The target is the chemotaxis protein CheW from Clostridia.

Target sequence: MKEIQVVAFNLAKEEYAIDILAVQEIIRPTAITRVPKAPSYIEGVINLRGNVVPVVNLRHRFGLKEEEQTETSRVIILIINDMKIGITVDNVTEVIRIKEEDIEVPDLSDSLDQRFVQGVGKYNGRLLLLLDLEEILELTT

Starting nanobody, numbered sequentially along the chain: DVQLQESGGGLVQAGGSLRLSCAASGSLSSYYMMGWWRQAPGKEREFVARIDGEGITTLADSVKGRFTISIDSAENTLALQMNRLKPEDTAVYYCFAIDKDTYWGQGTQVTVSS

Here is the predicted structure of the unmutated complex.
């Protein structure tokens, strides 16, 4: 009955999802300027039409193996709590609707911080980890 | 590549109405999300409205009750009906569409005189 619409994407071998309402745009990677003394999961900043936008390295945030960007790599520009933040992903797979009944509260393994995942969505035989962007980006206080 | 073209901008008095249109080079049914952003002079681009492929809409709080977003399937256009316009609505309005990438139009100027 109730559904959420999500942007699905890959990091390494897993598929993740984020609420499309948080997404401003999806761009191809651009030059990233490193920021000295930033947290290790902050890749740096990019210039988006004259605006400085910090970019989070989700692979690093999740403790995944670092890999070179490819032609499928994307930066998803998010607006959360009136802040613009980019995340680098290996590829965007699609935008889908997931029924609320197909979302389970996670009983997570010790391999991913349980705070980062709101739920696990089931879609056409795929499992998608629905991310809690505020927890991942440390925006809750 | 995807090309978006806005039309319908112009000068209007406060309290008036305008209807913006956005034409796409491909079928609008091929996009997951479409909508409008605007940029006022000296300000950053801000969200106005979006509509998904199933017709579900989201509007910014500043325009709720005044603006309506819709798709005209017969004309293959995205529309933004803007009513009870205020000087604060003065901006360049950009159409956007999302598949695995985001595409932007070139913008159309809307000027609301007090």
């Amino acid at each position: 009955m109730k559904e959420i619409q999500v942007v699905a994407f890959n990091l390494a071998k897993e598929e993740y999802a984020i609420d499309i309402l948080a997404v401003q745009e999806i761009i191809r990677p651009t030059a990233i300027t490193r920021v000295p003394k930033a947290p290790s999961y902050i890749e740096g900043v990019i210039n988006l039409r004259g605006n400085v936008v910090p970019v989070v390295n989700l692979r690093h945030r999740f403790g995944l193996k670092e890999e070179e960007q490819t032609e499928t790599s994307r930066v998803i520009i998010l607006i959360i709590n009136d802040m613009k933040i980019g995340i680098t992903v290996d590829n965007v797979t699609e935008v889908i609707r997931i029924k609320e009944e197909d979302i389970e509260v996670p009983d997570l393994s010790d391999s991913l911080d349980q705070r980062f995942v709101q739920g696990v969505g089931k879609y056409n035989g795929r499992l998608l980890l629905l991310l809690d962007l505020e927890e991942i980006l440390e925006l809750t206080t | 590549d995807v090309q978006l073209q806005e039309s319908g901008g112009g000068l209007v008095q406060a309290g008036g109405s305008l209807r913006l249109s956005c034409a796409a080079s491909g079928s609008l049914s091929s996009y997951y999300m479409m909508g409008w952003w605007r940029q006022a002079p000296g300000k950053e681009r801000e969200f106005v409205a979006r509509i998904d492929g199933e017709g579900i809409t989201t509007l910014a709080d500043s325009v709720k009750g005044r603006f309506t977003i819709s798709i005209d399937s017969a004309e293959n256009t995205l529309a933004l009906q803007m009513n009870r316009l205020k000087p604060e609505d003065t901006a360049v309005y950009y159409c956007f569409a999302i598949d695995k990438d985001t595409y932007w139009g070139q913008g159309t100027q809307v000027t609301v005189s007090s």

All structures and binding effects here are model predictions, and experiments might show something different.

With R50E and E54I, both in CDR2, the nanobody is predicted to grip the target far less well than the starting design, which serves as the template. In that design the binder's Arg50 rests against Leu21 in a target helix, while its Glu54 forms a salt bridge with the target's Arg97. The mutant cannot be placed on CheW with confidence, so its contacts are unknown. Isoleucine cannot keep a salt bridge, and glutamate reverses the charge at position 50. Either change could be responsible, and neither is kept.

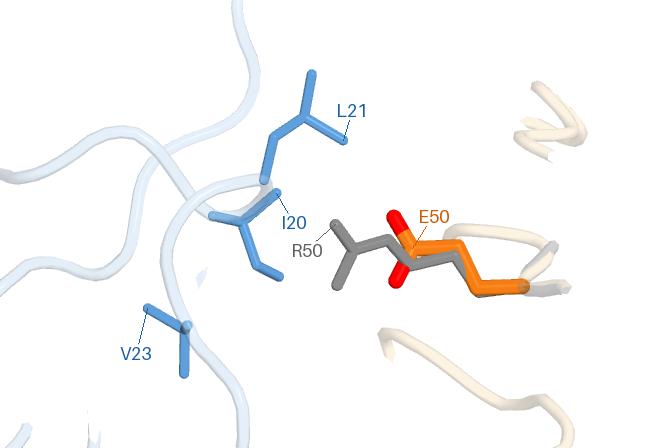
R50E, laid onto the template's pose near the target's Ile20, Leu21 and Val23, with the old side chain in gray, the new one in orange and target residues in blue. Only one of the repeated predictions is pictured each time, with dashes for its possible hydrogen bonds; a bond that most other predictions lack is treated as absent in the text.

According to the structural model, D101E in CDR3 increases binding to the target. The binder's Asp101 already pairs with the target's Arg28 and Arg74. Glutamate keeps these salt bridges and, being longer by a methylene group, also lies against the target's Ile26 and Arg28. The gain plausibly comes from a closer fit with no sacrifice of charge. Elsewhere, the binder's Glu44 loses touch with the target's Asn51 and its Arg50 with Leu21, while its Glu54 is no longer near the like-charged Glu3. This mutant becomes the template.

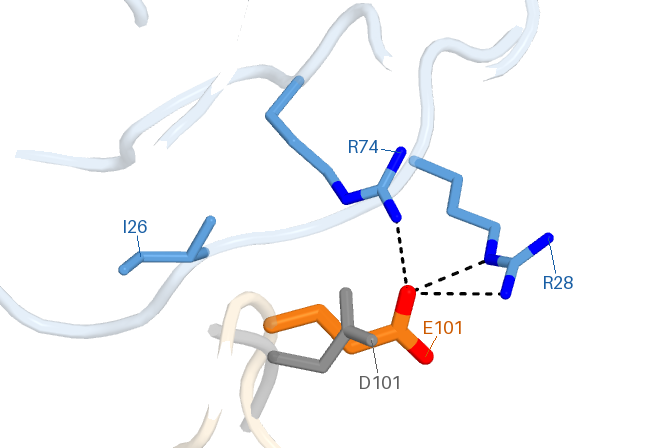
D101E with the target's Ile26, Arg28 and Arg74.

Due to T102A, the modelled interaction is severely undermined. The binder's Thr102, in CDR3, lies along a target strand, touching Glu25 and hydrogen bonding to the backbone of Ile26 through both its main chain and its side chain. Alanine could in principle keep the main-chain bond, but it has no hydroxyl and offers less surface. No reliable pose emerges for the mutant. Since this is the only change, the threonine side chain appears important for holding CDR3 against the strand, and the template retains it.

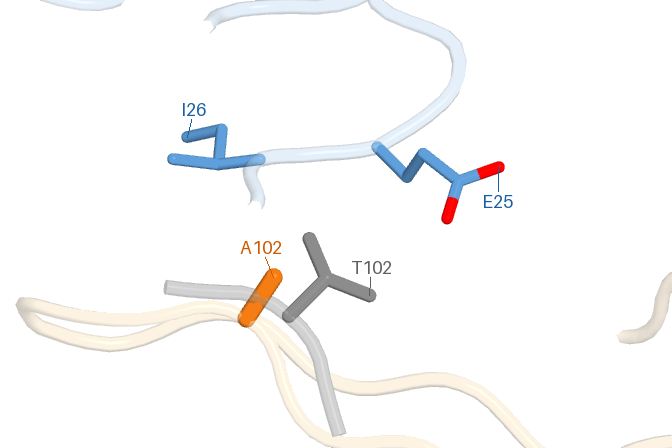
T102A with the target's Glu25 and Ile26.

The affinity of the I56Q and E101R mutant is estimated to be far lower than that of the template. Ile56, in the binder's CDR2, leans on the target's Arg97, and glutamine makes that position polar. Arginine at binder position 101 brings a positive charge to the site where glutamate pairs with the target's Arg28 and Arg74. Repulsion there is a reasonable suspect, but the binding geometry is uncertain and the effects of the two changes cannot be separated. Both are discarded.

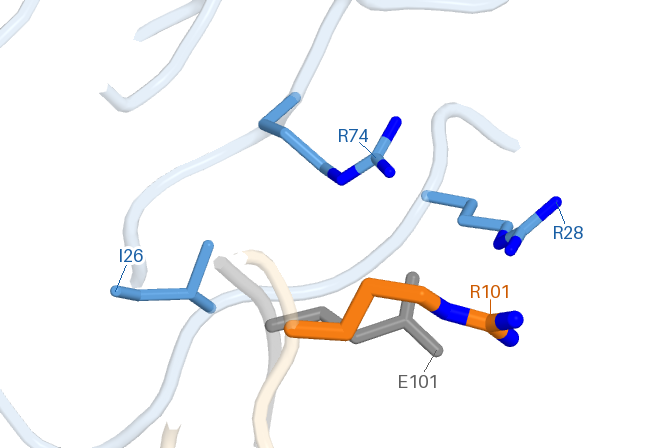
E101R, laid onto the template's pose beside the target's Ile26, Arg28 and Arg74.

With Y32G and T102K, the binder is expected to hold the target much more weakly. The template's Tyr32, in CDR1, covers the target's Glu94 and Val95 and hydrogen bonds to the backbone of Thr93. Glycine removes that side chain altogether. Lysine at binder position 102 replaces the compact threonine with a long, charged chain that is unlikely to reproduce its bond to the target's Ile26. The model finds no dependable arrangement for the complex, and the template stands.

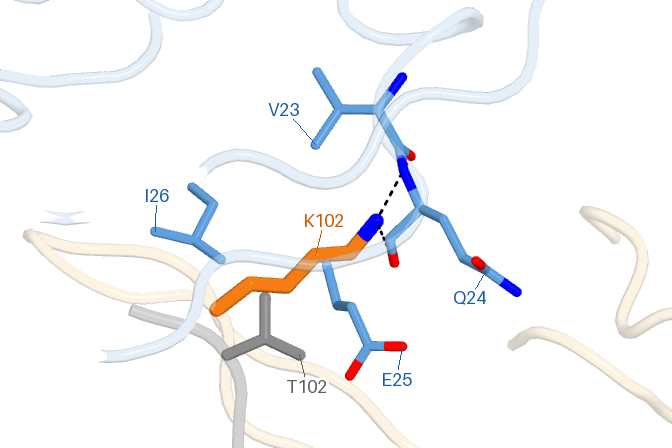
T102K beside the target's Val23, Gln24, Glu25 and Ile26.

In the structural model, R50L decreases binding to the target. The binder's Arg50 lies against the target's Ile20 in the current template, whereas the shorter leucine only grazes Gln5 and Leu21. A new contact between the binder's Met33 and the target's Val95 does not make up the difference. Although the nearby helix presents hydrophobic side chains, leucine seems to suit the site less well than the long, polar-tipped arginine, which stays.

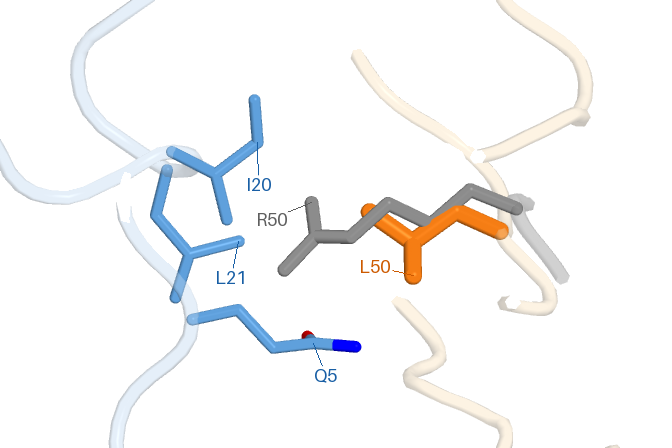
R50L with the target's Gln5, Ile20 and Leu21.

Y32L is predicted to undermine the interaction. Leucine at this CDR1 position still touches the target's Glu94 and Val95, but it cannot make the tyrosine's hydrogen bond to the backbone of Thr93. The binder's Glu101 also loses its contact with the target's Ile26. The result suggests that nonpolar contact alone is not enough at position 32, where the target strand offers backbone groups to a polar partner. The change is not carried forward.

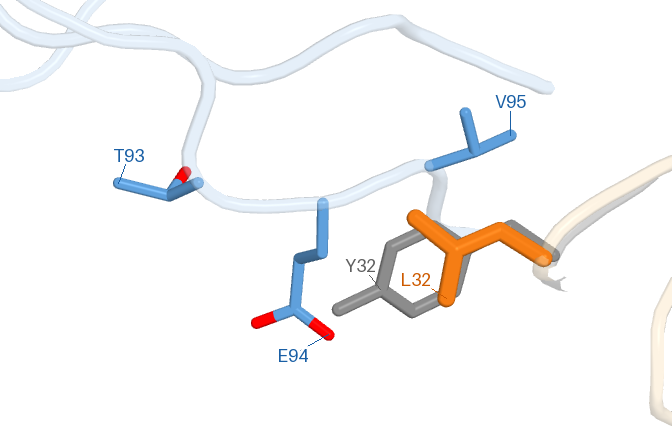
Y32L with the target's Thr93, Glu94 and Val95.

For the mutant carrying Y32D and I56W, the estimated affinity is higher than that of the template. The binder's Asp32 stays against the target's Glu94 and Val95 and hydrogen bonds to the backbone of Val95 instead of Thr93, whose backbone now bonds with the binder's Lys100. Trp56 lies on the target's Arg97 as isoleucine did, and its broad aromatic ring is chemically well suited to an arginine. These features may outweigh the like charges of Asp32 and the target's Glu94, which now sit close together. Neither change can be credited alone, and both enter the template.

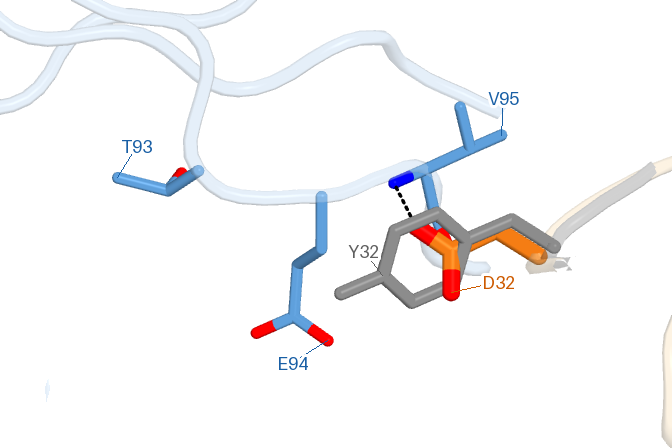
Y32D with the target's Thr93, Glu94 and Val95.

With E54W and T102K, the computed grip on the target is far worse. Tryptophan at binder position 54 gives up the salt bridge to the target's Arg97, and lysine again displaces the threonine that bonds to the target's Ile26. The mutant has no trustworthy pose. Replacing Thr102 with alanine was by itself enough for a large predicted loss, so this result says little about position 54 on its own. The template is unchanged.

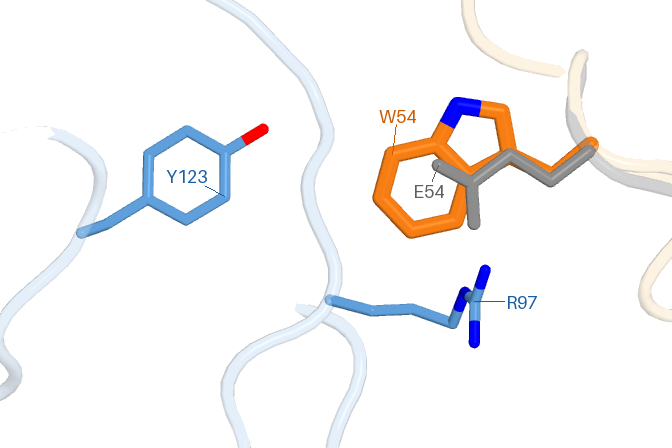
E54W, laid onto the template's pose near the target's Arg97 and Tyr123.

According to the model, R50F sharply decreases binding. In the present template, the binder's Arg50 hydrogen bonds to the target's Gln5 as well as touching Ile20. Phenylalanine keeps the Ile20 contact but cannot form the bond. Neighbouring binder residues make new contacts, with Met33 meeting the target's Gln5, Thr58 hydrogen bonding to it and Phe47 reaching Leu21, yet these do not compensate. A rigid, nonpolar ring may be a poor substitute for a flexible, charged chain here, and Arg50 is retained.

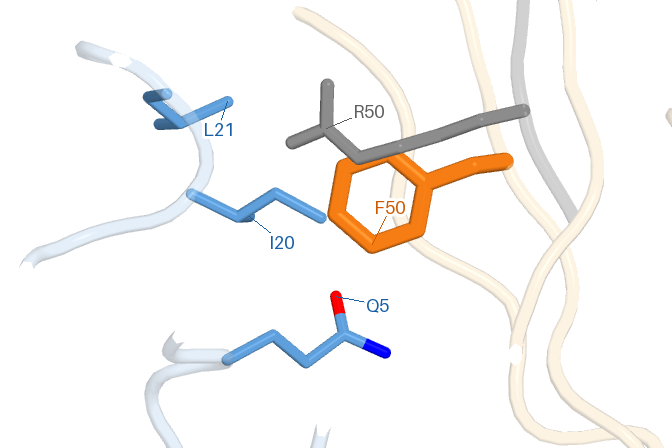
R50F with the target's Gln5, Ile20 and Leu21.

Due to E101P, the predicted interaction is greatly weakened. Proline in CDR3 touches the target's Ile27 and Arg28, but glutamate's salt bridges to Arg28 and Arg74 are gone, as is its contact with Ile26. The binder's Lys100 settles against the target's Val92 and Thr93 without rescuing the mutant. The missing negative charge is a likely cause, and proline may also constrain the backbone just ahead of the binder's Thr102. Glu101 remains in the template.

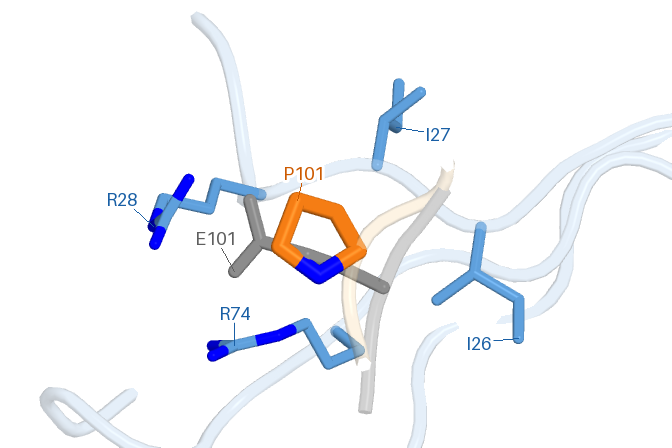
E101P with the target's Ile26, Ile27, Arg28 and Arg74.

The M33Y mutant's affinity is estimated to be lower than that of the template. Met33, in the binder's CDR1, touches the target's Ile20 and Val95. Tyrosine keeps these contacts and also reaches the target's Gln5, to which it hydrogen bonds, while the binder's Asp32 slips away from Glu94. The contacts do not readily explain the loss, though the bulky ring may disturb how CDR1 sits. The change is set aside.

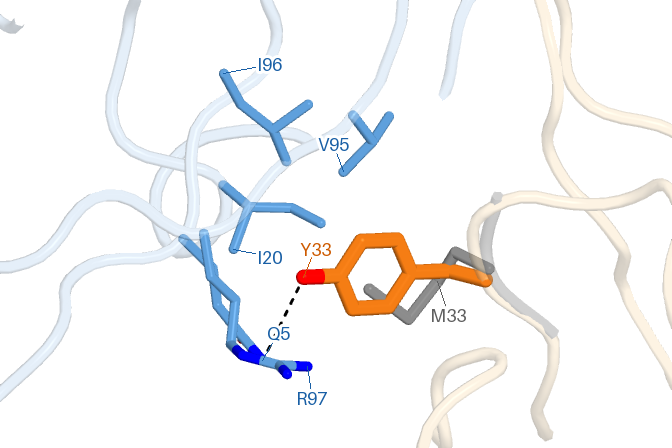
M33Y with the target's Gln5, Ile20, Val95, Ile96 and Arg97.

With R50L, now made in the template containing Asp32 and Trp56, the binder is predicted to grip the target less well. Leucine touches the target's Ile20 this time but lacks arginine's hydrogen bond to Gln5. The binder's Met33, Phe47 and Thr58 gain the same contacts as in the phenylalanine mutant, and its Asp32 draws away from the target's Glu94. The lost bond cannot be the whole explanation, because leucine also fared worse in the earlier template, where Arg50 did not make it. Arginine's length and charge may matter too, and it is kept.

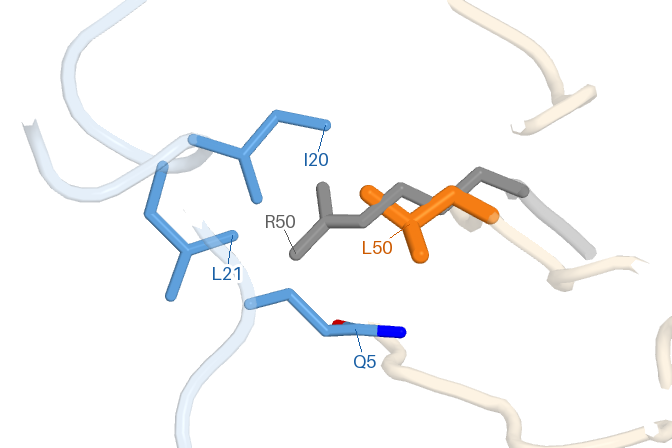
R50L in the updated template, with the target's Gln5, Ile20 and Leu21.

The structural model indicates that M33V increases binding to the target. Valine keeps methionine's contact with the target's Val95 and gives up the one with Ile20, so added contact is not the reason. A small, branched side chain has less freedom to lose on binding and may let CDR1 sit more comfortably, an inference that also fits the result with tyrosine. This mutant becomes the template.

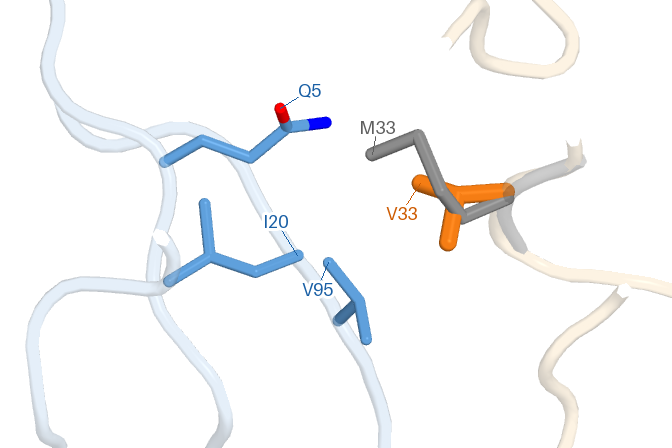
M33V with the target's Gln5, Ile20 and Val95.

Due to D52S and E101S, the modelled interaction is undermined. The binder's Asp52, in CDR2, forms a salt bridge with the target's Arg97, whereas serine merely brushes Gln5. Serine at binder position 101 hydrogen bonds to the target's Arg74 but loses the salt bridges and the contacts with Ile26 and Arg28. The binder's Trp56 also parts from the target's Gln5. Neutral hydroxyls seem to be weaker partners than carboxylates for these arginines, although the share of each change is unknown. Neither is adopted.

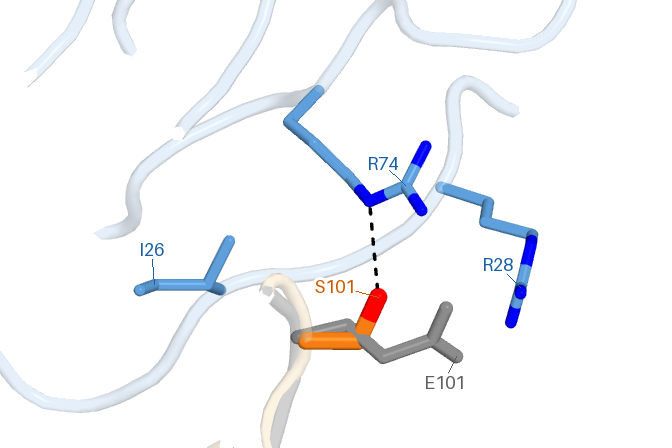
E101S with the target's Ile26, Arg28 and Arg74.

The affinity of the D52E and T102A mutant is estimated to fall far below that of the template. Glutamate preserves the charge with which the binder's Asp52 engages the target's Arg97, while alanine removes the hydroxyl that bonds to the target's Ile26 backbone. The complex cannot be modelled with confidence. T102A had a similarly large effect alone and could account for the result, leaving the merit of D52E unresolved. The template stays as it is.

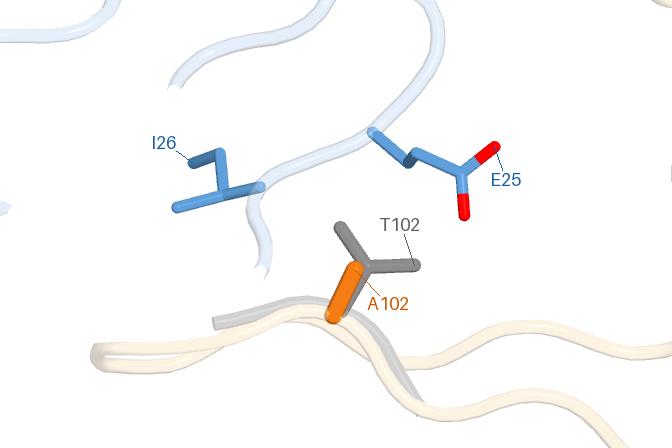
T102A, laid onto the template's pose beside the target's Glu25 and Ile26.

The best design overall carries Y32D, M33V, I56W and D101E. It is predicted to bind far better than the starting nanobody, and its interface is modelled with confidence.

Final sequence: DVQLQESGGGLVQAGGSLRLSCAASGSLSSYDVMGWWRQAPGKEREFVARIDGEGWTTLADSVKGRFTISIDSAENTLALQMNRLKPEDTAVYYCFAIDKETYWGQGTQVTVSS

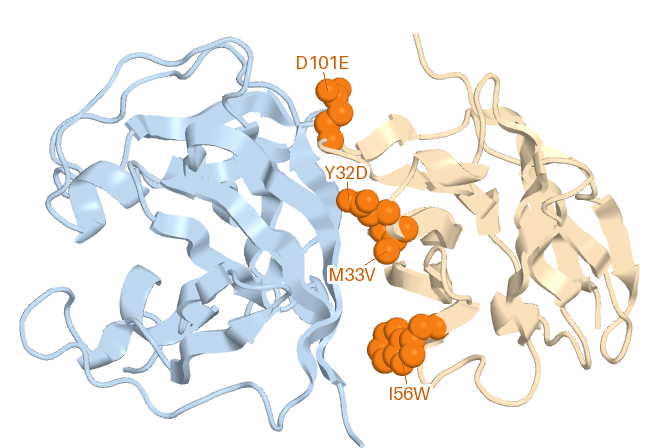
The final complex, with CheW in pale blue, the nanobody in pale orange and the side chains that differ from the start as orange spheres.

The predictions favor a binder whose CDR3 holds the target strand at Glu25 and Ile26 through Thr102, with an acid at position 101 to meet the target's Arg28 and Arg74. Glutamate is preferred to aspartate there. In CDR2, they favor keeping Arg50 near the target's Gln5 and Ile20. The best design also surrounds the target's Arg97 with Asp52, Glu54 and Trp56, though none of these was tested alone. In CDR1, a compact valine is favored at position 33 against the target's Val95, and position 32 appears to need a side chain that can hydrogen bond to the backbone of the same strand. The framework residues Trp37, Glu44, Arg45 and Trp104 also touch the target but were never varied.

The predictions argue against replacing Thr102, removing or reversing the charge at position 101, and putting leucine or phenylalanine at 50, leucine at 32 or tyrosine at 33. On this surface, they favor matched charges and backbone hydrogen bonds over simply adding contact.